# Fitting a nanobody to a GntR C-terminal domain

How does a binder grip a surface covered in carboxylates? Acidic side chains are well solvated, so burying them is costly unless new partners replace the lost water. This is the problem posed by our target, a GntR C-terminal domain-containing protein from Actinomycetes, whose site combines glutamate-rich helices with neighboring loops.

Target sequence: MCGVSVGTFNEALRLLQARGLVTVKPGPGGGLFSAEQSPMVRLGNSVLALDARANDVADAVRIRDALDPLLIEDALWHASPADVAGLRRHIAAMEHAVEAADPVAFVHANWRLHAAIAAISPNALLSSLYTHLLDLIERHTLAVLPTGEQPLSEYVAHRHELHRDLVDALDRRDRDEALRLIHEHNTGLQAAGDSAAEH

Starting nanobody: QVQLVESGGGLVQAGGSLRLSCAASGSISRRNIMGWYRQAPGKQRELVAAILSSGRTIYADSVKGRFTISRDNAKNTVYLQMNSLKPGDTAVYYCNLKKYFGDDVTAYWGQGTQVTVSS

Structure prediction before any mutation:
């Protein structure tokens, strides 16, 4: 599996500069300078290095999944009515994508929903790291969308309802249900087995 | 493991009706999709209809308005009411159940039931 092409250095530099990781100064002593970096910005550099390979995407998903409960807890404590209304607009965009059989629109709406949930958190470091992971995962998902073996229409309908139920739980401040739903969202039933009695 | 048992197939004249049923047993997740696929000789298996445990339905364009999918969650049973049948509906119909775990899916299939629509 090939990683990043030889010619991508300038693209990586633009990404690093856009994320505040490096600074370019003009003039006689100009050049490339590293920005002052927190540990979380240095971890963000590691996430940027991940985006060239499929194994790196799987690792990003694992880290994102581990962070989700923290963001759900923050949303339960901090979401305003305006925040919830924003989340519901993203749920509506998902529903439209399902009805139109538009998986690209669904992936975009999914990203925006999770980013909006993360944005509720007052922990800017957590929110920023999570958003970087989302961006990497979204780009991979768009690059490897399932072929037309019909499971995609069923998959996106399922994901829309799972996300709608999650937003409903946040709106109700139902902590136990919200945490159960994000666990179901990320790992499904495999960690708990297939116990019908729990449903 | 999930087991699927289909019934209700058979021979019917064009314009007629059939009702297929499929009972699921075993380890069935809270959130799942049940449905019907069909395969005519020489063709690829295609989705006919699906229904989520919530009741949301999905139909192939070729069957919209003629077929109705429903489910009984207490019995883990899905039904396909097929009306205004056409010879082009002739196929083996397969019951299907999908379980999602995060982004992964596990699909289970029945053995199939033949539907033949005579002209």
């Amino acid at each position: 599996m090939c990683g990043v092409s030889v010619g991508t250095f300038n693209e990586a530099l633009r990404l690093l500069q856009a994320r505040g990781l490096v600074t370019v100064k003009p003039g006689p002593g100009g050049g490339l300078f590293s920005a002052e970096q927190s540990p979380m910005v240095r971890l963000g550099n590691s996430v940027l290095a991940l985006d060239a390979r499929a194994n790196d995407v799987a690792d990003a998903v694992r880290i994102r999944d581990a962070l989700d409960p923290l963001l759900i807890e923050d949303a339960l404590w901090h979401a305003s009515p305006a925040d919830v209304a924003g989340l519901r607009r993203h749920i509506a965009a998902m529903e439209h994508a399902v009805e139109a059989a538009d998986p690209v629109a669904f992936v975009h709406a999914n990203w925006r929903l999770h980013a909006a949930i993360a944005a509720i958190s007052p922990n800017a470091l957590l929110s920023s790291l999570y958003t970087h992971l989302l961006d990497l995962i979204e780009r991979h998902t768009l690059a490897v969308l399932p072929t037309g073996e019909q499971p995609l229409s069923e998959y996106v309908a399922h994901r829309h309802e799972l996300h709608r139920d999650l937003v409903d739980a946040l709106d109700r401040r139902d902590r136990d249900e919200a945490l159960r739903l994000i666990h179901e969202h990320n790992t499904g039933l495999q960690a708990a087995g297939d116990s019908a009695a729990e449903h | 493991q999930v087991q699927l048992v289909e019934s209700g197939g058979g021979l019917v004249q064009a314009g007629g009706s059939l009702r297929l049923s499929c009972a699921a047993s075993g380890s069935i997740s809270r959130r799942n999709i049940m449905g019907w696929y069909r395969q005519a000789p020489g063709k690829q298996r295609e989705l006919v209809a699906a229904i989520l445990s919530s009741g949301r339905t999905i139909y192939a364009d070729s069957v919209k308005g003629r077929f109705t999918i429903s489910r009984d969650n207490a019995k883990n049973t899905v039904y396909l009411q097929m009306n205004s049948l056409k010879p082009g509906d002739t196929a083996v119909y397969y019951c299907n159940l999908k379980k999602y775990f995060g982004d992964d899916v596990t699909a289970y299939w029945g053995q199939g039931t033949q539907v033949t629509v005579s002209s």

All structures and binding effects here are computed, and experiments would be needed to confirm them. Numbering is sequential along each chain and follows no antibody scheme. Each trial modifies the current lead, meaning the best design so far.

## Trial 1: I58G

In the binder's CDR2, I58 rests against target S153 and E154. The I58G variant's predicted affinity sinks far below that of the current lead. No reliable pose emerges. Glycine probably removes useful packing and loosens the strand, and I58 stays.

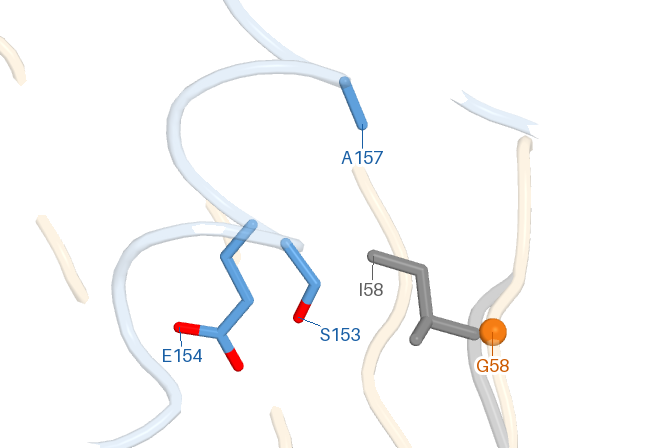
I58G laid onto the earlier pose, with the old side chain gray, the new residue orange, and target S153, E154 and A157 blue. Dashes in these pictures mark polar contacts in a single prediction; only those that persist from model to model count as bonds in the text.

## Trial 2: F101E, G102Q and D103F

In CDR3, F101 touches target Q190, and the G102 backbone hydrogen-bonds to target R159. Binder D103 forms a salt bridge with that arginine and a hydrogen bond with target Y155. Of the current lead and this variant, the better predicted binder is the variant.

The pose shifts. E101 meets target T187 and G188, Q102 touches target N186 and bonds through its backbone to Y155, and F103 reaches target V61 and V144. Hydrophobic packing may help, but no single replacement can be credited. All three carry forward.

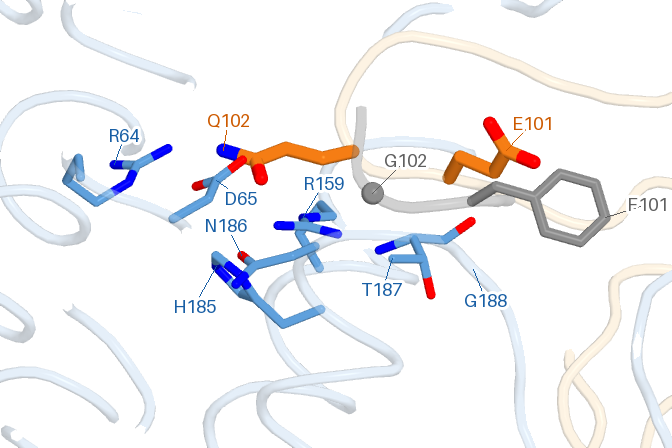
G102Q and F101E, with target residues including R159, N186, T187 and G188.

## Trial 3: L52P, R56D and F103Y

In CDR2, L52 lies against target A157 and E161, while R56 pairs with target E95 and touches V98. CDR3's F103 contacts target V61 and V144. Should these replacements be adopted, the target is expected to be held much more weakly.

The variant cannot be placed with confidence. Proline may distort CDR2, and aspartate may repel target E95, though neither effect is isolated. The current lead stands.

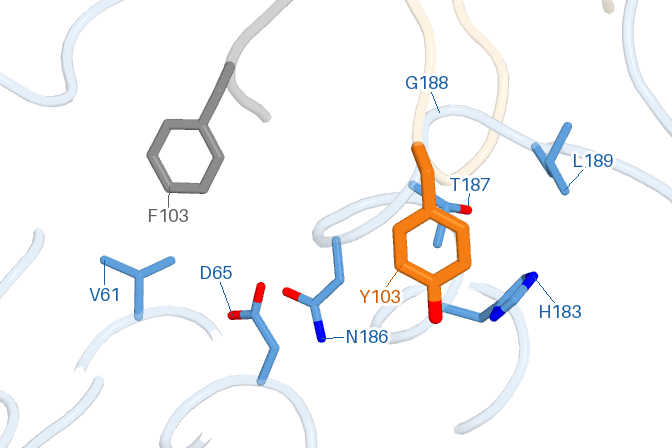
F103Y laid onto the earlier pose, near target V61, D65 and N186 through L189.

## Trial 4: R31K, S54K and R56H

CDR1's R31 forms salt bridges with target D165 and E184 and lies along H158 and L162. In CDR2, S54 hydrogen-bonds to target E161, and R56 pairs with target E95. Given these replacements, the model would expect greatly diminished binding.

No dependable pose results, and the set is dropped. Adding positive charge seems insufficient on this acidic surface, perhaps because lysine and histidine cannot reproduce arginine's reach and bonding geometry.

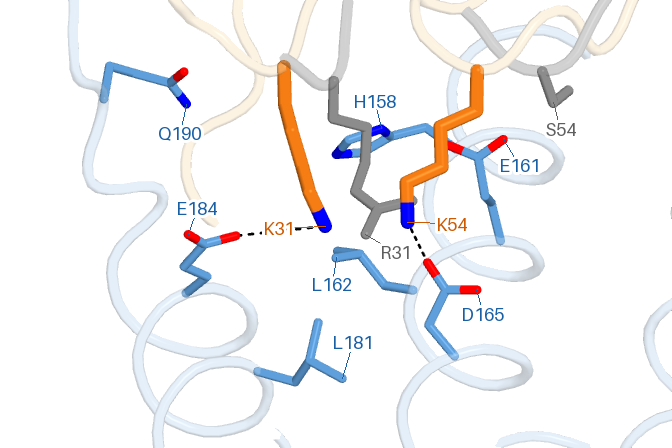
R31K and S54K, with target residues including E161, D165 and E184.

## Trial 5: Q102G

CDR3's Q102 touches target N186 and makes a backbone hydrogen bond to target Y155. For the Q102G variant, predicted affinity rises relative to the current lead.

The pose shifts again, and the restored glycine's backbone bonds to target H158. Binder K98 gains packing against target E154, F103 exchanges target V61 for R159 and N186, and binder Y100 leaves target Y155. Glycine's flexibility probably lets the loop settle better, which suggests that the gain in trial 2 came from the other replacements. G102 is kept.

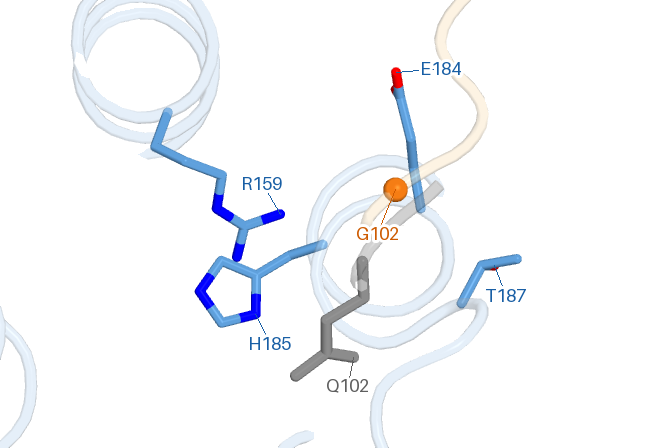
Q102G, with the old binder laid onto the new pose beside target R159, E184, H185 and T187.

## Trial 6: I33R

CDR1's I33 sits against target E154. The I33R variant's computed affinity drops far below the current lead's, with no trustworthy pose. Although the charges are complementary, E154 already has a cationic partner in binder K98, and a long arginine may crowd that arrangement. I33 remains.

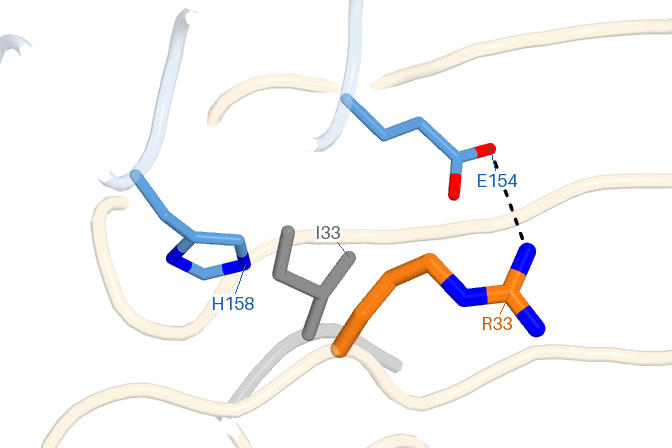
I33R beside target E154 and H158.

## Trial 7: E101F

CDR3's E101 only grazes target E184 and T187. Of the current lead and the E101F variant, the better predicted binder is the current lead, by a wide margin.

F101 contacts target T187 and L189, but G102 loses its bond to target H158, and F103 leaves target G188 and L189. The ring, present in the starting loop, apparently unsettles its neighbors in this remodeled one. E101 stays.

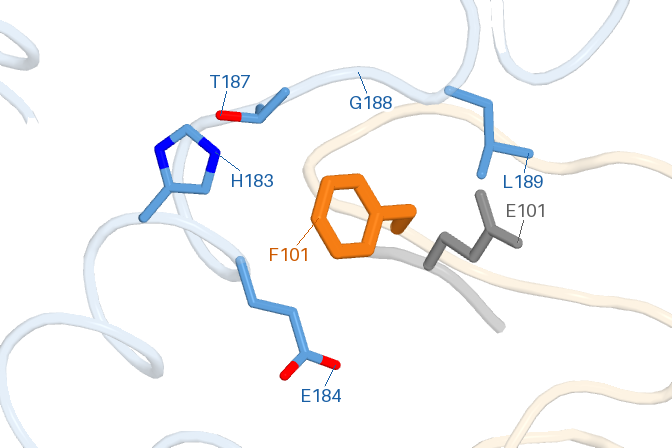
E101F with target H183, E184 and T187 through L189.

## Trial 8: S54V

CDR2's S54 hydrogen-bonds to target E161. Should S54V be adopted, the target is predicted to be held far more weakly.

Valine touches E161 without bonding to it, and binder L52 loses contact with that glutamate. The likely cost is covering a carboxylate while removing its polar partner. Serine is retained.

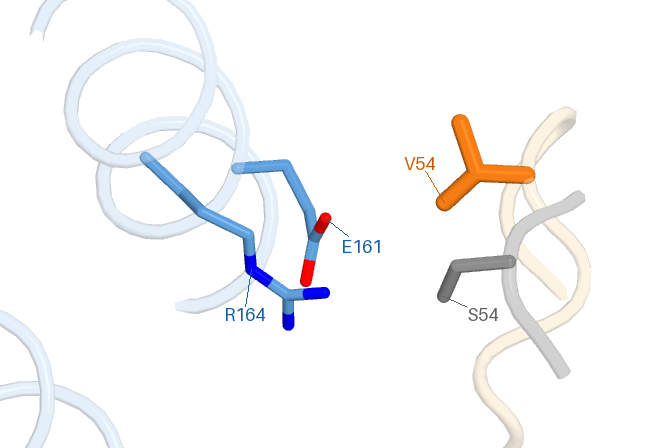
S54V beside target E161 and R164.

## Trial 9: S54Q, K98P and E101P

Binder S54 bonds to target E161. In CDR3, K98 forms a salt bridge with target E154 and touches Q150, while E101 brushes target E184 and T187. Given these replacements, the model would expect sharply reduced binding.

The pose becomes uncertain. The prolines may bend CDR3 unfavorably, and the lysine's charge is gone, but the causes cannot be separated. None is kept.

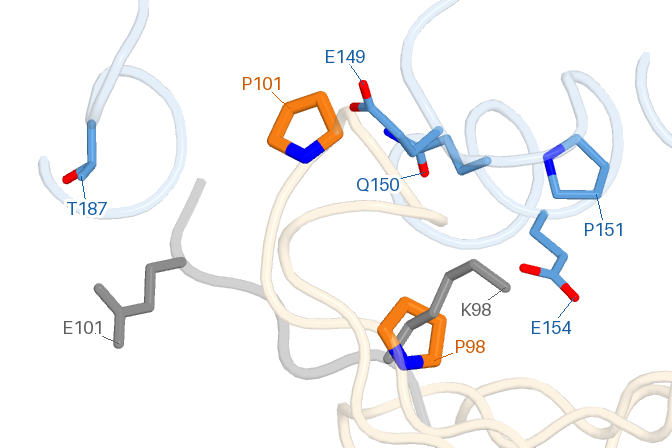
E101P and K98P laid onto the earlier pose, near target Q150, E154 and T187.

## Trial 10: R30K, R31N and V105A

In CDR1, R30 pairs with target E177 but lies near the like-charged target R180, and R31 bridges to target D165 and E184. CDR3's V105 lightly touches target Q150. For this variant, modeled affinity falls steeply relative to the current lead.

K30 has no lasting contact, N31 merely skims target H158 and E184, and A105 still grazes target Q150. Binder K98 also loses packing against target E154. The lost CDR1 salt bridges are a plausible cause, though not an isolated one. The set is discarded.

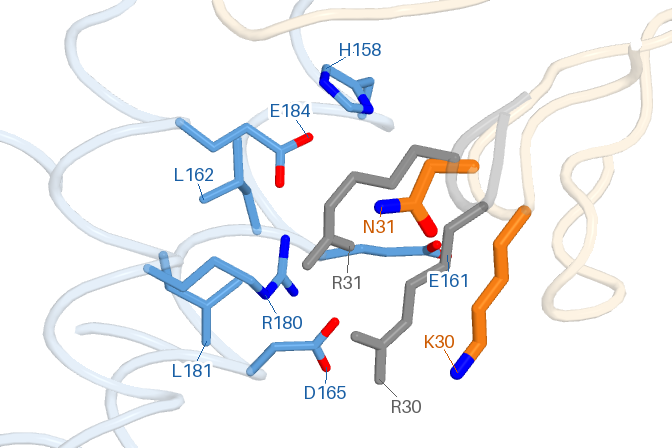
R31N and R30K, with target residues including H158, D165, R180 and E184.

## Trial 11: L52W

CDR2's L52 fits against target A157 and E161. The L52W variant's predicted affinity sinks far below the current lead's, and no convincing pose is found. The indole is probably too bulky for this spot on the helix. L52 stays.

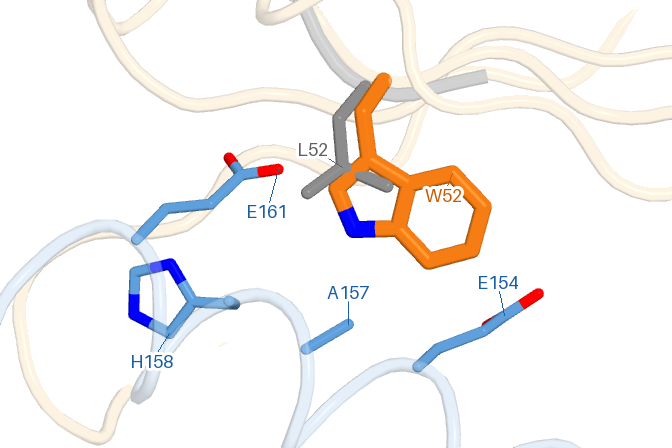
L52W with target E154, A157, H158 and E161.

## Trial 12: I33L, Y100L and G102S

CDR1's I33 touches target E154. In CDR3, Y100 hydrogen-bonds to target Q150 and leans on target H158, which also bonds to the G102 backbone. Of the two designs, the current lead is predicted to bind much better, and it is retained.

Without a reliable pose, contacts cannot explain the loss. Altered branching, a missing ring or reduced backbone freedom could each contribute.

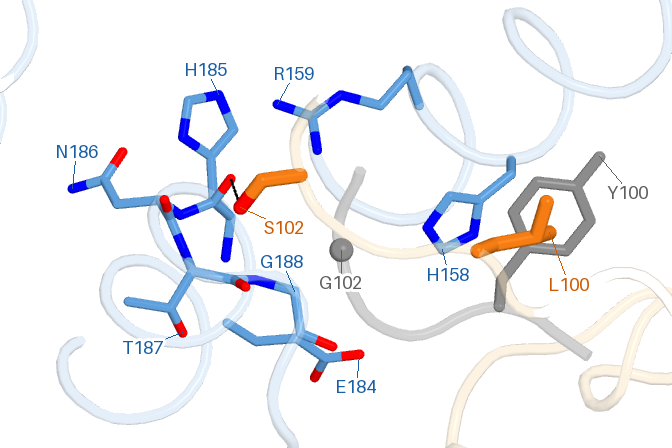
G102S and Y100L with target H158, R159 and E184 through G188.

## Trial 13: F103A

CDR3's F103 contacts target Y155, R159 and N186 through L189, and its backbone hydrogen-bonds to that of target T187. Should F103A be adopted, the target is expected to be held more tightly.

Alanine preserves the backbone bond and the packing against target Y155, G188 and L189, while binder R56 gains contact with target V98. The ring seems dispensable in this pose, and a methyl group may fit with less strain. A103 carries forward.

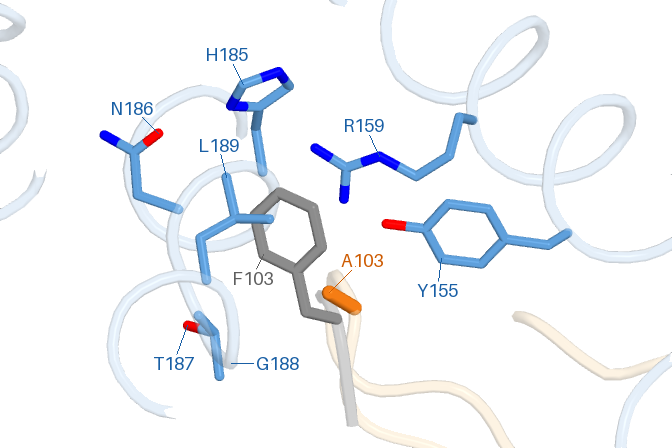
F103A with target Y155, R159 and H185 through L189.

## Trial 14: K98L

CDR3's K98 lies against target Q150 and E154, forming a salt bridge with the latter. For the K98L variant, predicted affinity falls far below that of the current lead.

Leucine still touches target E154, as framework L47 now does, and binder A103 loses target Y155. Surrounding the carboxylate with hydrocarbon while removing its countercharge probably explains the loss. K98 is kept.

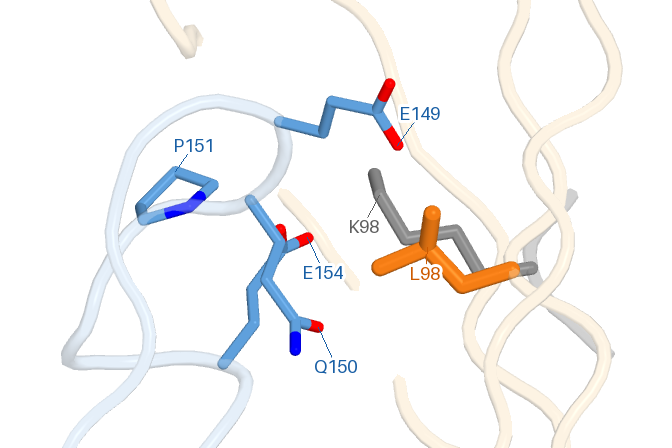
K98L beside target E149, Q150, P151 and E154.

## Trial 15: Y100F

CDR3's Y100 contacts target Q150 and H158 and hydrogen-bonds to the former. Given Y100F, the model would expect essentially unaltered binding.

F100 keeps target H158 but leaves Q150, and binder A103 again loses target Y155. The hydroxyl and these lost contacts appear to contribute little on balance. The current lead keeps Y100.

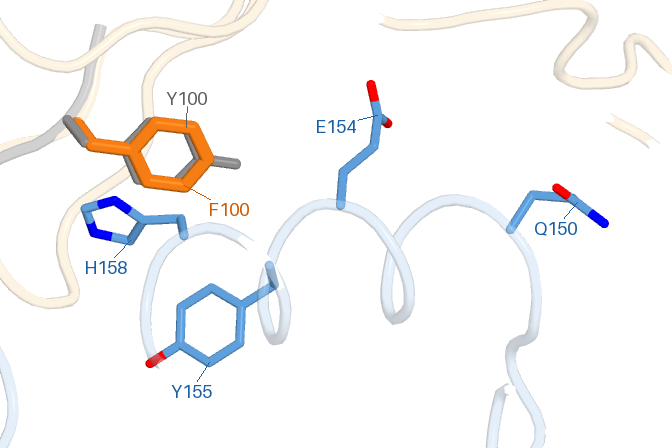
Y100F with target Q150, E154, Y155 and H158.

## The resulting design: F101E and D103A

The best design comes from trial 13. It differs from the start only by F101E and D103A, yet is predicted to bind far better, with a confidently modeled interface.

Final nanobody: QVQLVESGGGLVQAGGSLRLSCAASGSISRRNIMGWYRQAPGKQRELVAAILSSGRTIYADSVKGRFTISRDNAKNTVYLQMNSLKPGDTAVYYCNLKKYEGADVTAYWGQGTQVTVSS

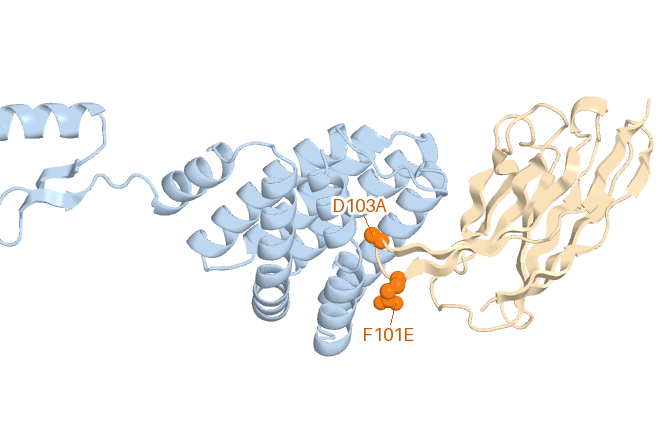
The final complex, with the target pale blue, the binder pale orange, and the F101E and D103A side chains as orange spheres.

## What this target wants

The predictions favor well-placed polar partners for the target's carboxylates: binder K98 and framework Y37 for E154, binder S54 for E161, binder R31 for D165 and E184, and binder R56 for E95. Single replacements support K98 and S54. The arginines change only in combinations, and Y37 is untested.

Around these pairs, the predictions favor medium-sized aliphatic side chains at binder positions 33, 52 and 58. In CDR3 they accept tyrosine or phenylalanine at 100, and prefer glutamate over phenylalanine at 101, glycine at 102 and alanine at 103, where the backbone supplies hydrogen bonds.

The changes to avoid, according to these predictions, are hydrophobic replacements for carboxylate partners, extra bulk at binder positions 33 or 52, and loss of the side chain at 58. Prolines in the contacting loops are also suspect, although they appear only alongside other replacements.